Mutations in a minibinder directed at a DUF3892 domain-containing protein from Aquabacterium sp.

Target sequence: MSSYLVTEVSWSTHKSRVERIKWAPIAAPINGTVFDGELQVADVNDALAALARGDDVYARRYVDDPQVTPTRLRRVVNKQGHEVLESAEPSHPLTDLPEF

Starting binder sequence (92 residues): GPPEYVVPLPPEPGGTVTFRLPAGMVLEAKRENHSKDEDLYLFTLTKNGREKKLSVLAPKTAPPRYTVRVLSDDEVEITFAGERFAIRLPPQ

Predicted complex (target, then binder):
């Protein structure tokens, strides 16, 4: 079981779905600032696969409050039948993450 | 107590600082720009071809230094930017 933190996202052409991510396994899960290894650019399907095997995937919260926990992410099938990565917290959508 | 060192970090993004530790360990810290408010620090501990990396996001205002405490011949504890974490070399 691993927990991953996504720090940045790249969107598809029309921003309909996240296409790529920057992420790493979490080394210290409090506030999500210490990672096991380098942050890596990956296809969104790597995060979808991690979720499918039971790992946790989170989005980093870029707020000026060190006690804020990261946002849980989930797999969702969209109206076109494609799996997409989505925030499990509607108040904290993936559009909150920085783009690369 | 265990040996403890205060080590400089690069004062600006793009820099690397290397520090030699006991037992043949070497600790490298690389600093890169991440966002408007934060930099990404990559810590690499090496010894005899064994290597372990951790990354840390920290405010650009964080003092450019860290404390390293040697826990064993293959493990250190770092205190930096309000975080305390260990780096342990993988088994041979």
């Amino acid at each position: 079981m691993s927990s991953y933190l996504v720090t940045e996202v790249s969107w598809s052409t029309h921003k309909s779905r996240v296409e790529r991510i920057k992420w790493a396994p979490i080394a210290a899960p409090i506030n999500g600032t210490v990672f096991d290894g380098e942050l890596q650019v990956a296809d969104v399907n790597d995060a979808l696969a991690a979720l499918a095997r039971g790992d946790d995937v989170y989005a980093r919260r870029y707020v000026d409050d060190p006690q804020v926990t990261p946002t849980r992410l989930r797999r969702v099938v969209n109206k076109q039948g494609h799996e997409v990565l989505e925030s499990a917290e509607p108040s904290h959508p993936l559009t909150d993450l920085p783009e690369f | 107590g265990p040996p403890e060192y205060v080590v400089p970090l690069p004062p600006e993004p793009g820099g690397t600082v290397t520090f030699r530790l006991p037992a043949g360990m070497v600790l490298e810290a690389k600093r890169e720009n991440h966002s408007k408010d934060e930099d990404l620090y990559l810590f690499t501990l090496t010894k005899n071809g064994r290597e372990k990396k951790l990354s840390v996001l920290a405010p650009k205002t964080a003092p450019p230094r860290y404390t390293v405490r040697v826990l064993s011949d293959d493990e250190v504890e770092i205190t930096f930017a309000g975080e305390r974490f260990a780096i342990r070399l993988p088994p041979q």

The site centred on target residues T33 to L39, a short strand and its flanking loops, with target E8, R60 and Y62 nearby. In the starting model, a binder strand paired with this segment through backbone hydrogen bonds from K53, S55 and L57. Binder V56, E83 and F85 gathered around target V34, binder L40 and L42 lay against target L39 and E38, and binder H34 reached target E8 and Y62. Salt bridges joined binder K52 to target D36 and binder E38 to target R60. Both chains had a glutamate at position 38.

All structures and outcomes described here were computed, and none was measured in an experiment. Each mutant was made from, and compared with, the working design, meaning the best design up to that point.

In predicted binding, the mutant carrying L54->F and L57->T was impaired. Both positions lay on the binder's pairing strand. L54 had rested against target D36, and the phenylalanine also reached target A27 and V34. T57 kept the backbone hydrogen bond to target T33 but exchanged the leucine's packing against target F35 and R60 for a hydrogen bond to R60. Elsewhere, binder H34 lost its contacts, and binder K53 no longer touched target E38. These losses may have outweighed the added aromatic contact, although neither mutation was tested alone. The starting sequence remained the working design.

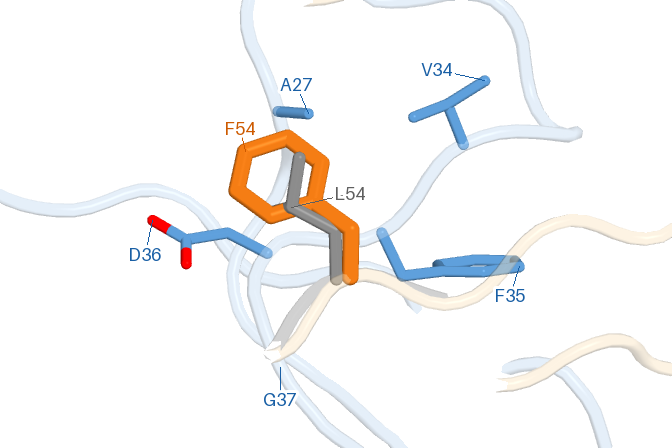
Binder L54->F beside target A27, V34, F35, D36 and G37, with the old side chain in gray, the new one in orange and target residues in blue. Here and below, any dashes link polar atoms that lie close in one sampled model; some don't hold up in repeat predictions, and the text doesn't count them.

With V17->A and T61->S, the binder's computed affinity for the target was roughly maintained. Position 17 lay in a strand and position 61 in a loop, and neither made lasting contact with the target before or after mutation. Modest changes away from the interface appeared to be tolerated, even though binder K53 stopped touching target E38. The pair was not carried forward.

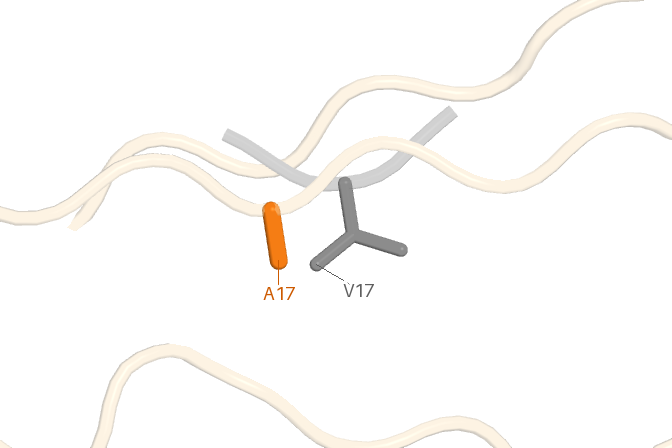
Binder V17->A, with no target residue near enough to be drawn.

The combination of H34->E and E38->G was a large predicted regression from the working design. Glycine removed the salt bridge between binder position 38 and target R60. The new loop glutamate at binder position 34 formed its own bridge to R60 and still hydrogen-bonded to target Y62, but no longer lay against target E8. Supplying the charge from another position was evidently not enough. Glycine may also have loosened its strand, and an acid near target E8 may have been unfavorable, but the two mutations could not be separated. Both were discarded.

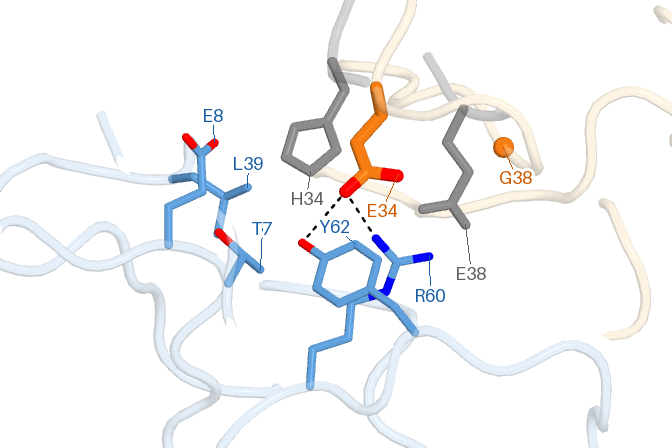
Binder H34->E and E38->G with target T7, E8, L39, R60 and Y62.

Introducing S55->L into the binder greatly decreased its predicted affinity. S55 sat in the middle of the pairing strand, where its backbone bonded to target F35 and G37, while its small side chain touched F35 and hydrogen-bonded to the backbone of G37. The mutant could not be placed reliably on the target, so its contacts were unknown. Leucine lacks the hydroxyl and was probably too bulky for a place where two backbones approached so closely. Serine was retained.

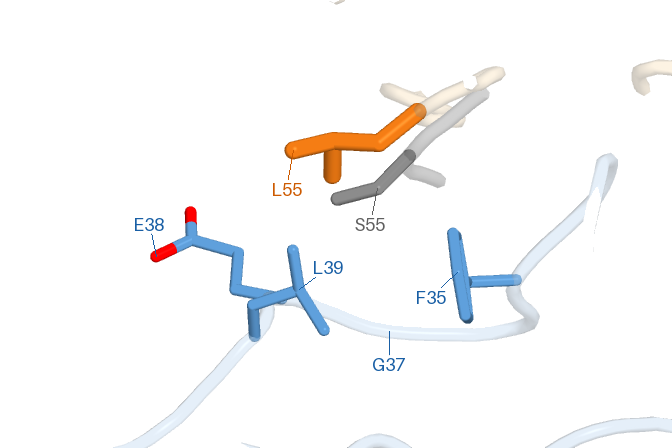
Binder S55->L with target F35, G37, E38 and L39.

Together, K52->S and S55->I were predicted to be strongly affinity-reducing. Again no dependable model of the complex emerged. The first mutation removed the charge that had paired with target D36, and the second put a branched, nonpolar group in place of the serine. Their shares of the loss were unresolved, but the result agreed with the leucine mutant in suggesting that binder position 55 had little tolerance for hydrophobic bulk. Neither was kept.

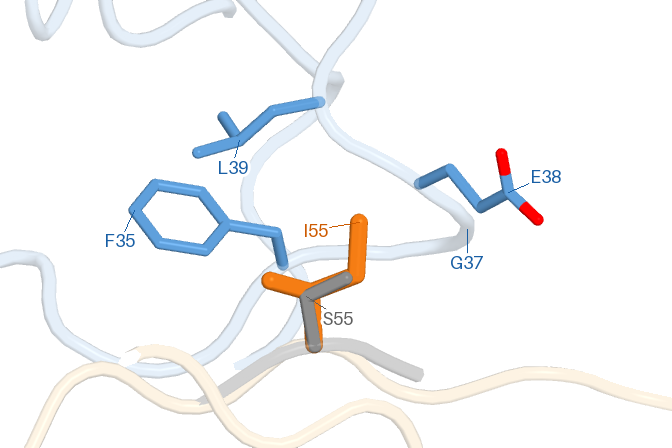
Binder S55->I, superimposed on the earlier design's pose, with target F35, G37, E38 and L39.

Modelled binding of the binder E38->D mutant was impaired. Aspartate at this strand position still formed the salt bridge with target R60, so the contacts alone did not explain the decline. Its side chain is one methylene shorter than that of glutamate and may have met the arginine at a poorer distance or angle. The working design kept glutamate.

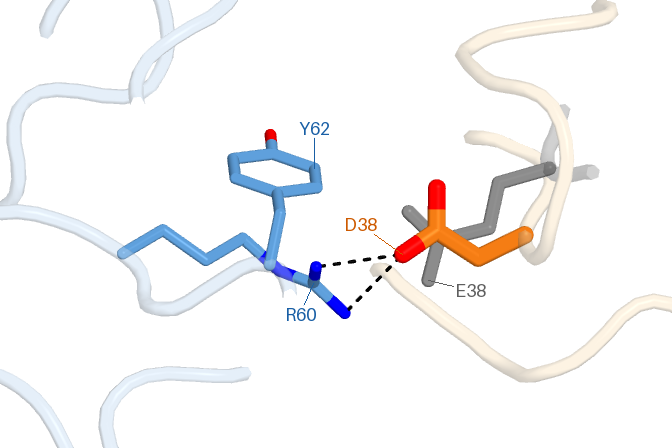
Binder E38->D with target R60 and Y62.

The L42->K mutant's expected affinity for the target decreased. The leucine, on the same binder strand as positions 38 and 40, had leaned against target E38. Lysine preserved that contact and added a salt bridge to the same residue. An exposed ion pair often returns little once the costs of shedding water and ordering a flexible side chain are paid, which may be why the complementary charge did not help. The mutation was dropped.

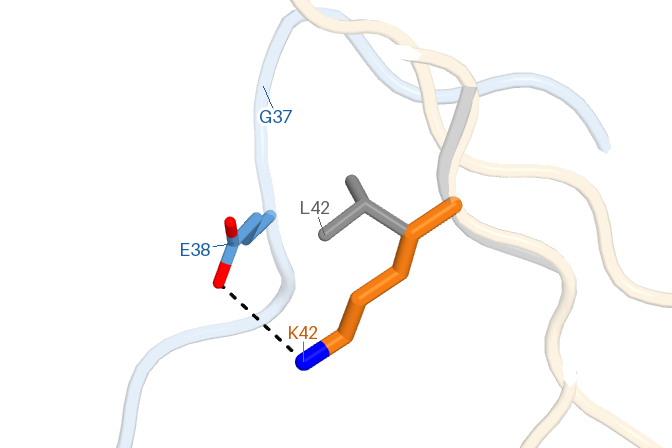
Binder L42->K with target G37 and E38.

L42->Y represented a computed step back from the working design. Tyrosine still lay against target E38, and binder L54 gained contact with target V34. However, binder H34 lost its hold on target E8 and Y62, and binder E83 lost a hydrogen bond to target N31. Such scattered changes suggested that accommodating the large ring shifted the binder on the site. Leucine stayed at position 42.

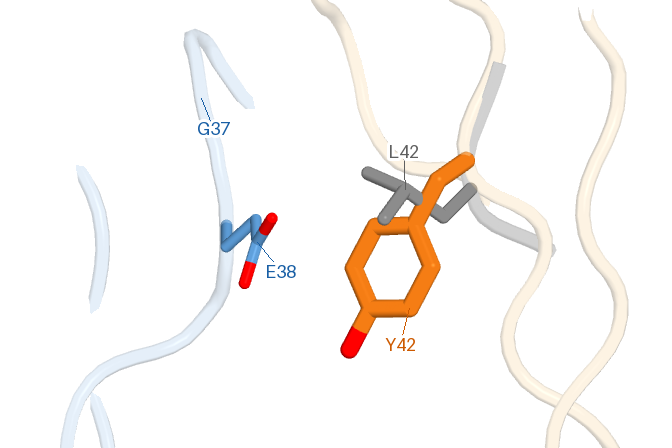
Binder L42->Y with target G37 and E38.

Placing L40->F in the binder lowered its modelled affinity. The leucine at this strand position had contacted target L39, and the phenylalanine touched both target E38 and L39. Meanwhile, on the pairing strand, binder K53 and S55 lost their packing against target E38 and F35, respectively. The wider nonpolar contact apparently did not repay the adjustments around it, and the mutation was not adopted.

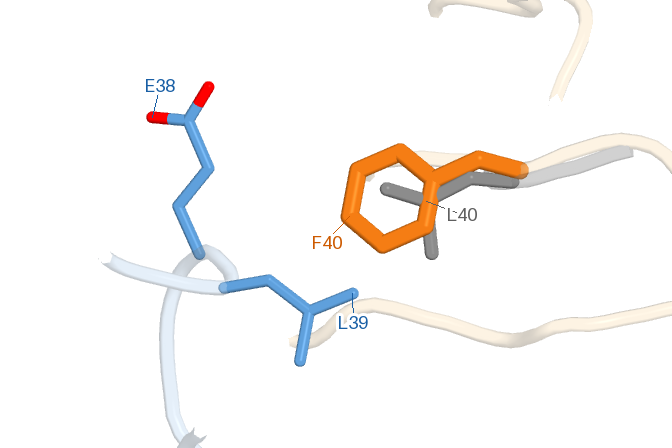
Binder L40->F with target E38 and L39.

H34->F was predicted to be affinity-enhancing. The histidine in this binder loop had touched target E8 and hydrogen-bonded to target Y62. Phenylalanine gave up the hydrogen bond and packed against both residues. A nonpolar ring is easier to remove from water than an imidazole, and it plausibly suited the surface formed by the tyrosine ring and the methylenes of the glutamate. This mutant became the working design.

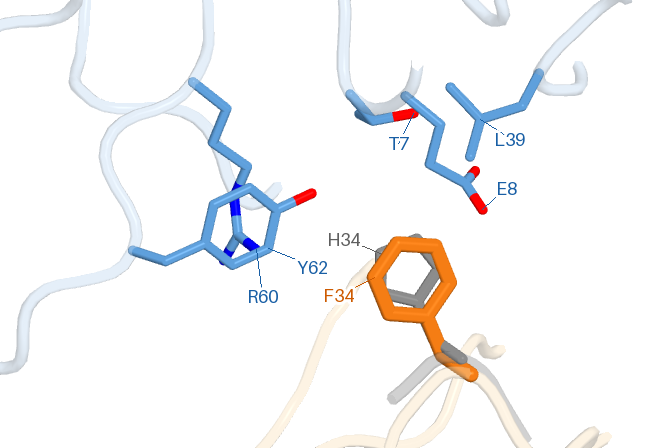
Binder H34->F with target T7, E8, L39, R60 and Y62.

Predicted binding was severely impaired in the binder E38->R mutant. The glutamate had paired with target R60, and after the charge reversal no reliable bound arrangement was found. The likely cause was the replacement of an attraction by repulsion between two arginines, although there were no new contacts with which to check this. The mutation was rejected.

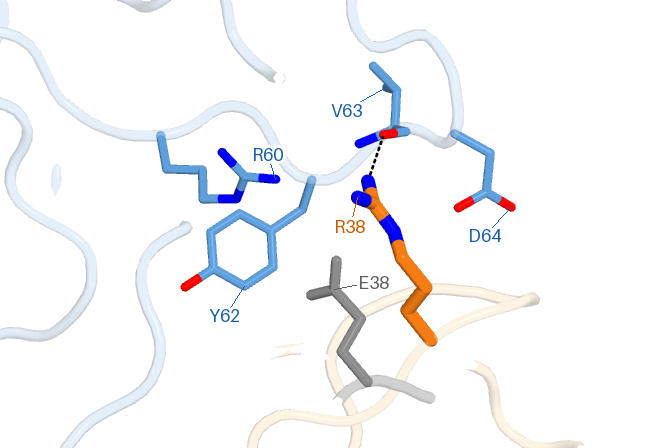
Binder E38->R with target R60, Y62, V63 and D64.

For the binder E38->K mutant, computed affinity decreased sharply. Lysine likewise removed the acidic partner of target R60 and left the binder's placement uncertain. Taken with the arginine, glycine and aspartate mutants, this suggested that the position needed a negative charge first and the reach of glutamate second. The working design was unchanged.

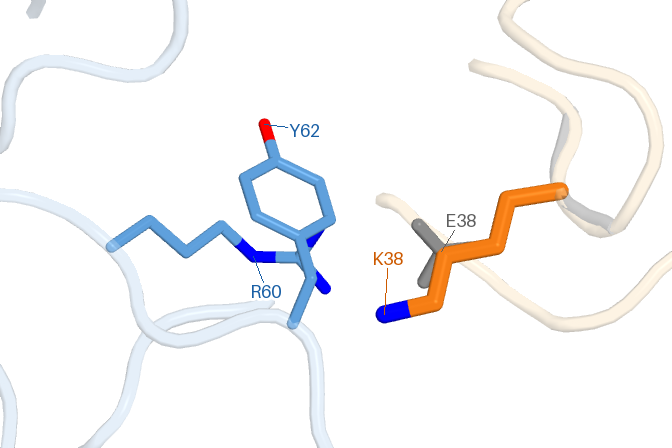
Binder E38->K, superimposed on the earlier design's pose, with target R60 and Y62.

The pairing of L42->Q with E83->V was a predicted regression from the working design. Glutamine lost the leucine's contact with target E38. On another binder strand, E83 had hydrogen-bonded to target T33 and touched V34, whereas valine met target P66 instead. Binder F34 moved from target E8 and Y62 to L39, binder L40 moved from target L39 to F35, and binder L54 picked up target V34. The binder thus seemed to have settled into a different, less favorable position, which could not be attributed to either mutation alone. Both were set aside.

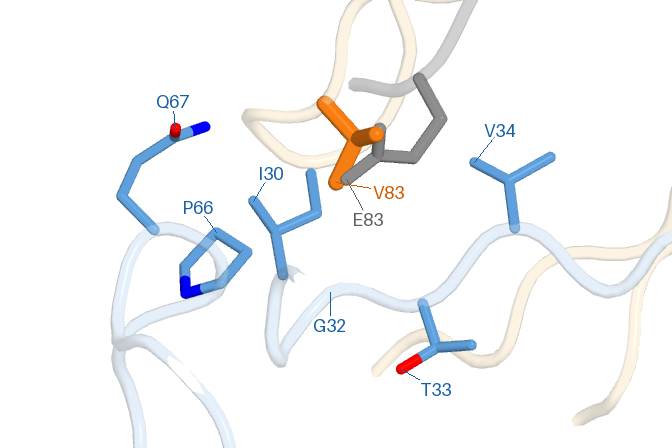
Binder E83->V with target I30, G32, T33, V34, P66 and Q67.

Introducing L40->Y into the binder increased its predicted affinity. Tyrosine kept the packing against target L39 and added a hydrogen bond to that residue's backbone. Binder K53 and S55 lost the same contacts as they had with L40->F, so the hydroxyl, anchoring the ring to an available backbone group, was the likely difference between the two aromatics. The comparison was imperfect because only the tyrosine was tested alongside binder F34. L40->Y joined H34->F in the working design.

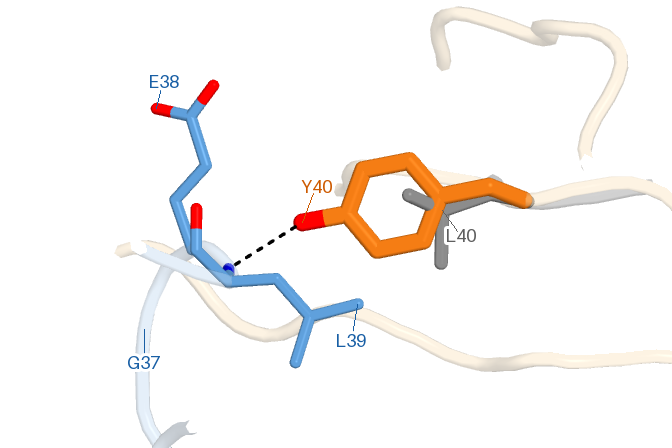
Binder L40->Y with target G37, E38 and L39.

L54->A and E83->R were jointly computed to be affinity-enhancing. Alanine gave up the leucine's contact with target D36 and only grazed target V34, F35 and G37. Binder E83 had by then been touching only target V34. Arginine kept that contact, lay against target G32 and hydrogen-bonded to its backbone, despite approaching the like charge of target R60. Binder K53 gained packing against target G37, while the backbone bonds from binder S55 to target G37 and from binder L57 to target T33 were lost. A long hydrogen-bond donor may have suited the accessible glycine backbone, and the smaller alanine may have let the chains resettle, but neither effect was isolated. Both mutations were carried forward.

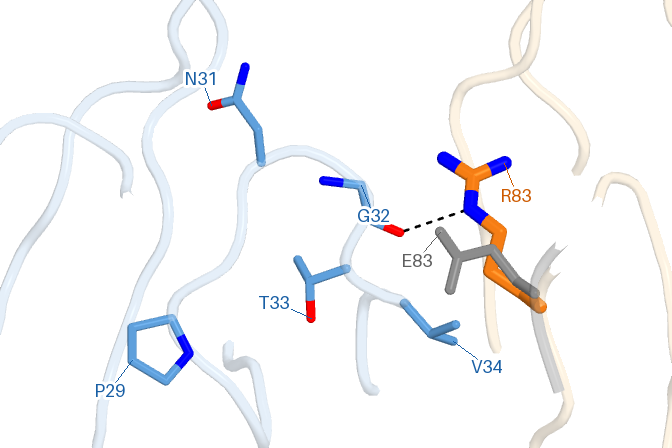
Binder E83->R with target P29, N31, G32, T33 and V34.

In modelled binding, the mutant with L42->M and L57->I was essentially unchanged. Methionine still touched target E38, and isoleucine still lay against target F35 and R60. Binder F34 lost contact with target E8, and binder R83 was no longer close to target R60. Both substitutions preserved nonpolar, non-aromatic side chains of similar size, which probably explained their tolerance. They were not adopted.

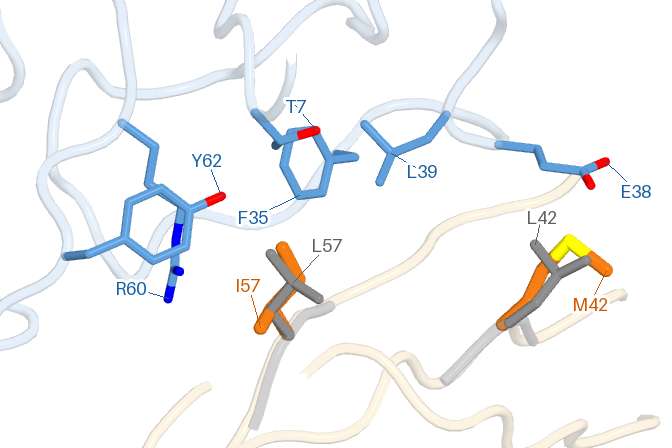
Binder L57->I and L42->M with target T7, F35, E38, L39, R60 and Y62.

The best design overall therefore carried H34->F, L40->Y, L54->A and E83->R. Its predicted binding was far better than that of the starting design, and its interface was modelled with confidence.

Final binder sequence: GPPEYVVPLPPEPGGTVTFRLPAGMVLEAKRENFSKDEDYYLFTLTKNGREKKASVLAPKTAPPRYTVRVLSDDEVEITFAGRRFAIRLPPQ

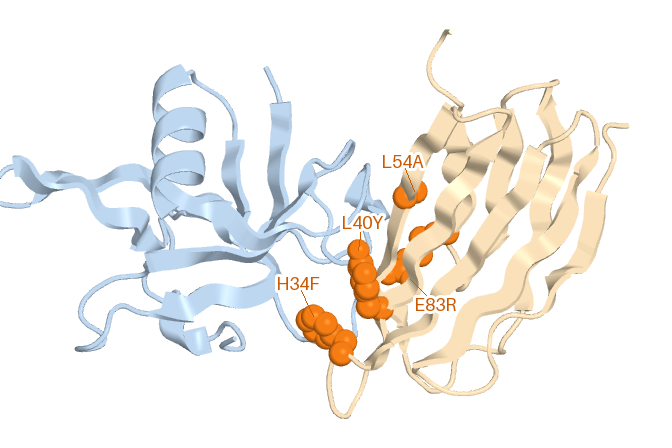
The whole final complex, with the target in pale blue, the binder in pale orange and the side chains that differ from the start as orange spheres.

Against this target, the predictions favored a binder strand paired with target F35 to G37, with a small serine at binder position 55, supported by a glutamate at binder position 38 facing target R60. Around that core they favored phenylalanine at binder position 34 against target E8 and Y62, and tyrosine at binder position 40 to both pack against and hydrogen-bond with target L39. Arginine at binder position 83, reaching target G32, was favored in combination with alanine at 54. Leucine or a similar nonpolar residue suited binder positions 42 and 57. Binder K52 remained paired with target D36, and binder V56 and F85 covered target V34, although none of these was tested individually.

The predictions weighed most heavily against bulky hydrophobic residues at binder position 55 and against designs that removed or reversed the charge at binder position 38. They also disfavored aspartate at 38, phenylalanine at 40, and lysine or tyrosine at 42, indicating that a conserved charge, a wider contact or an extra salt bridge did not by itself ensure a good fit to this site.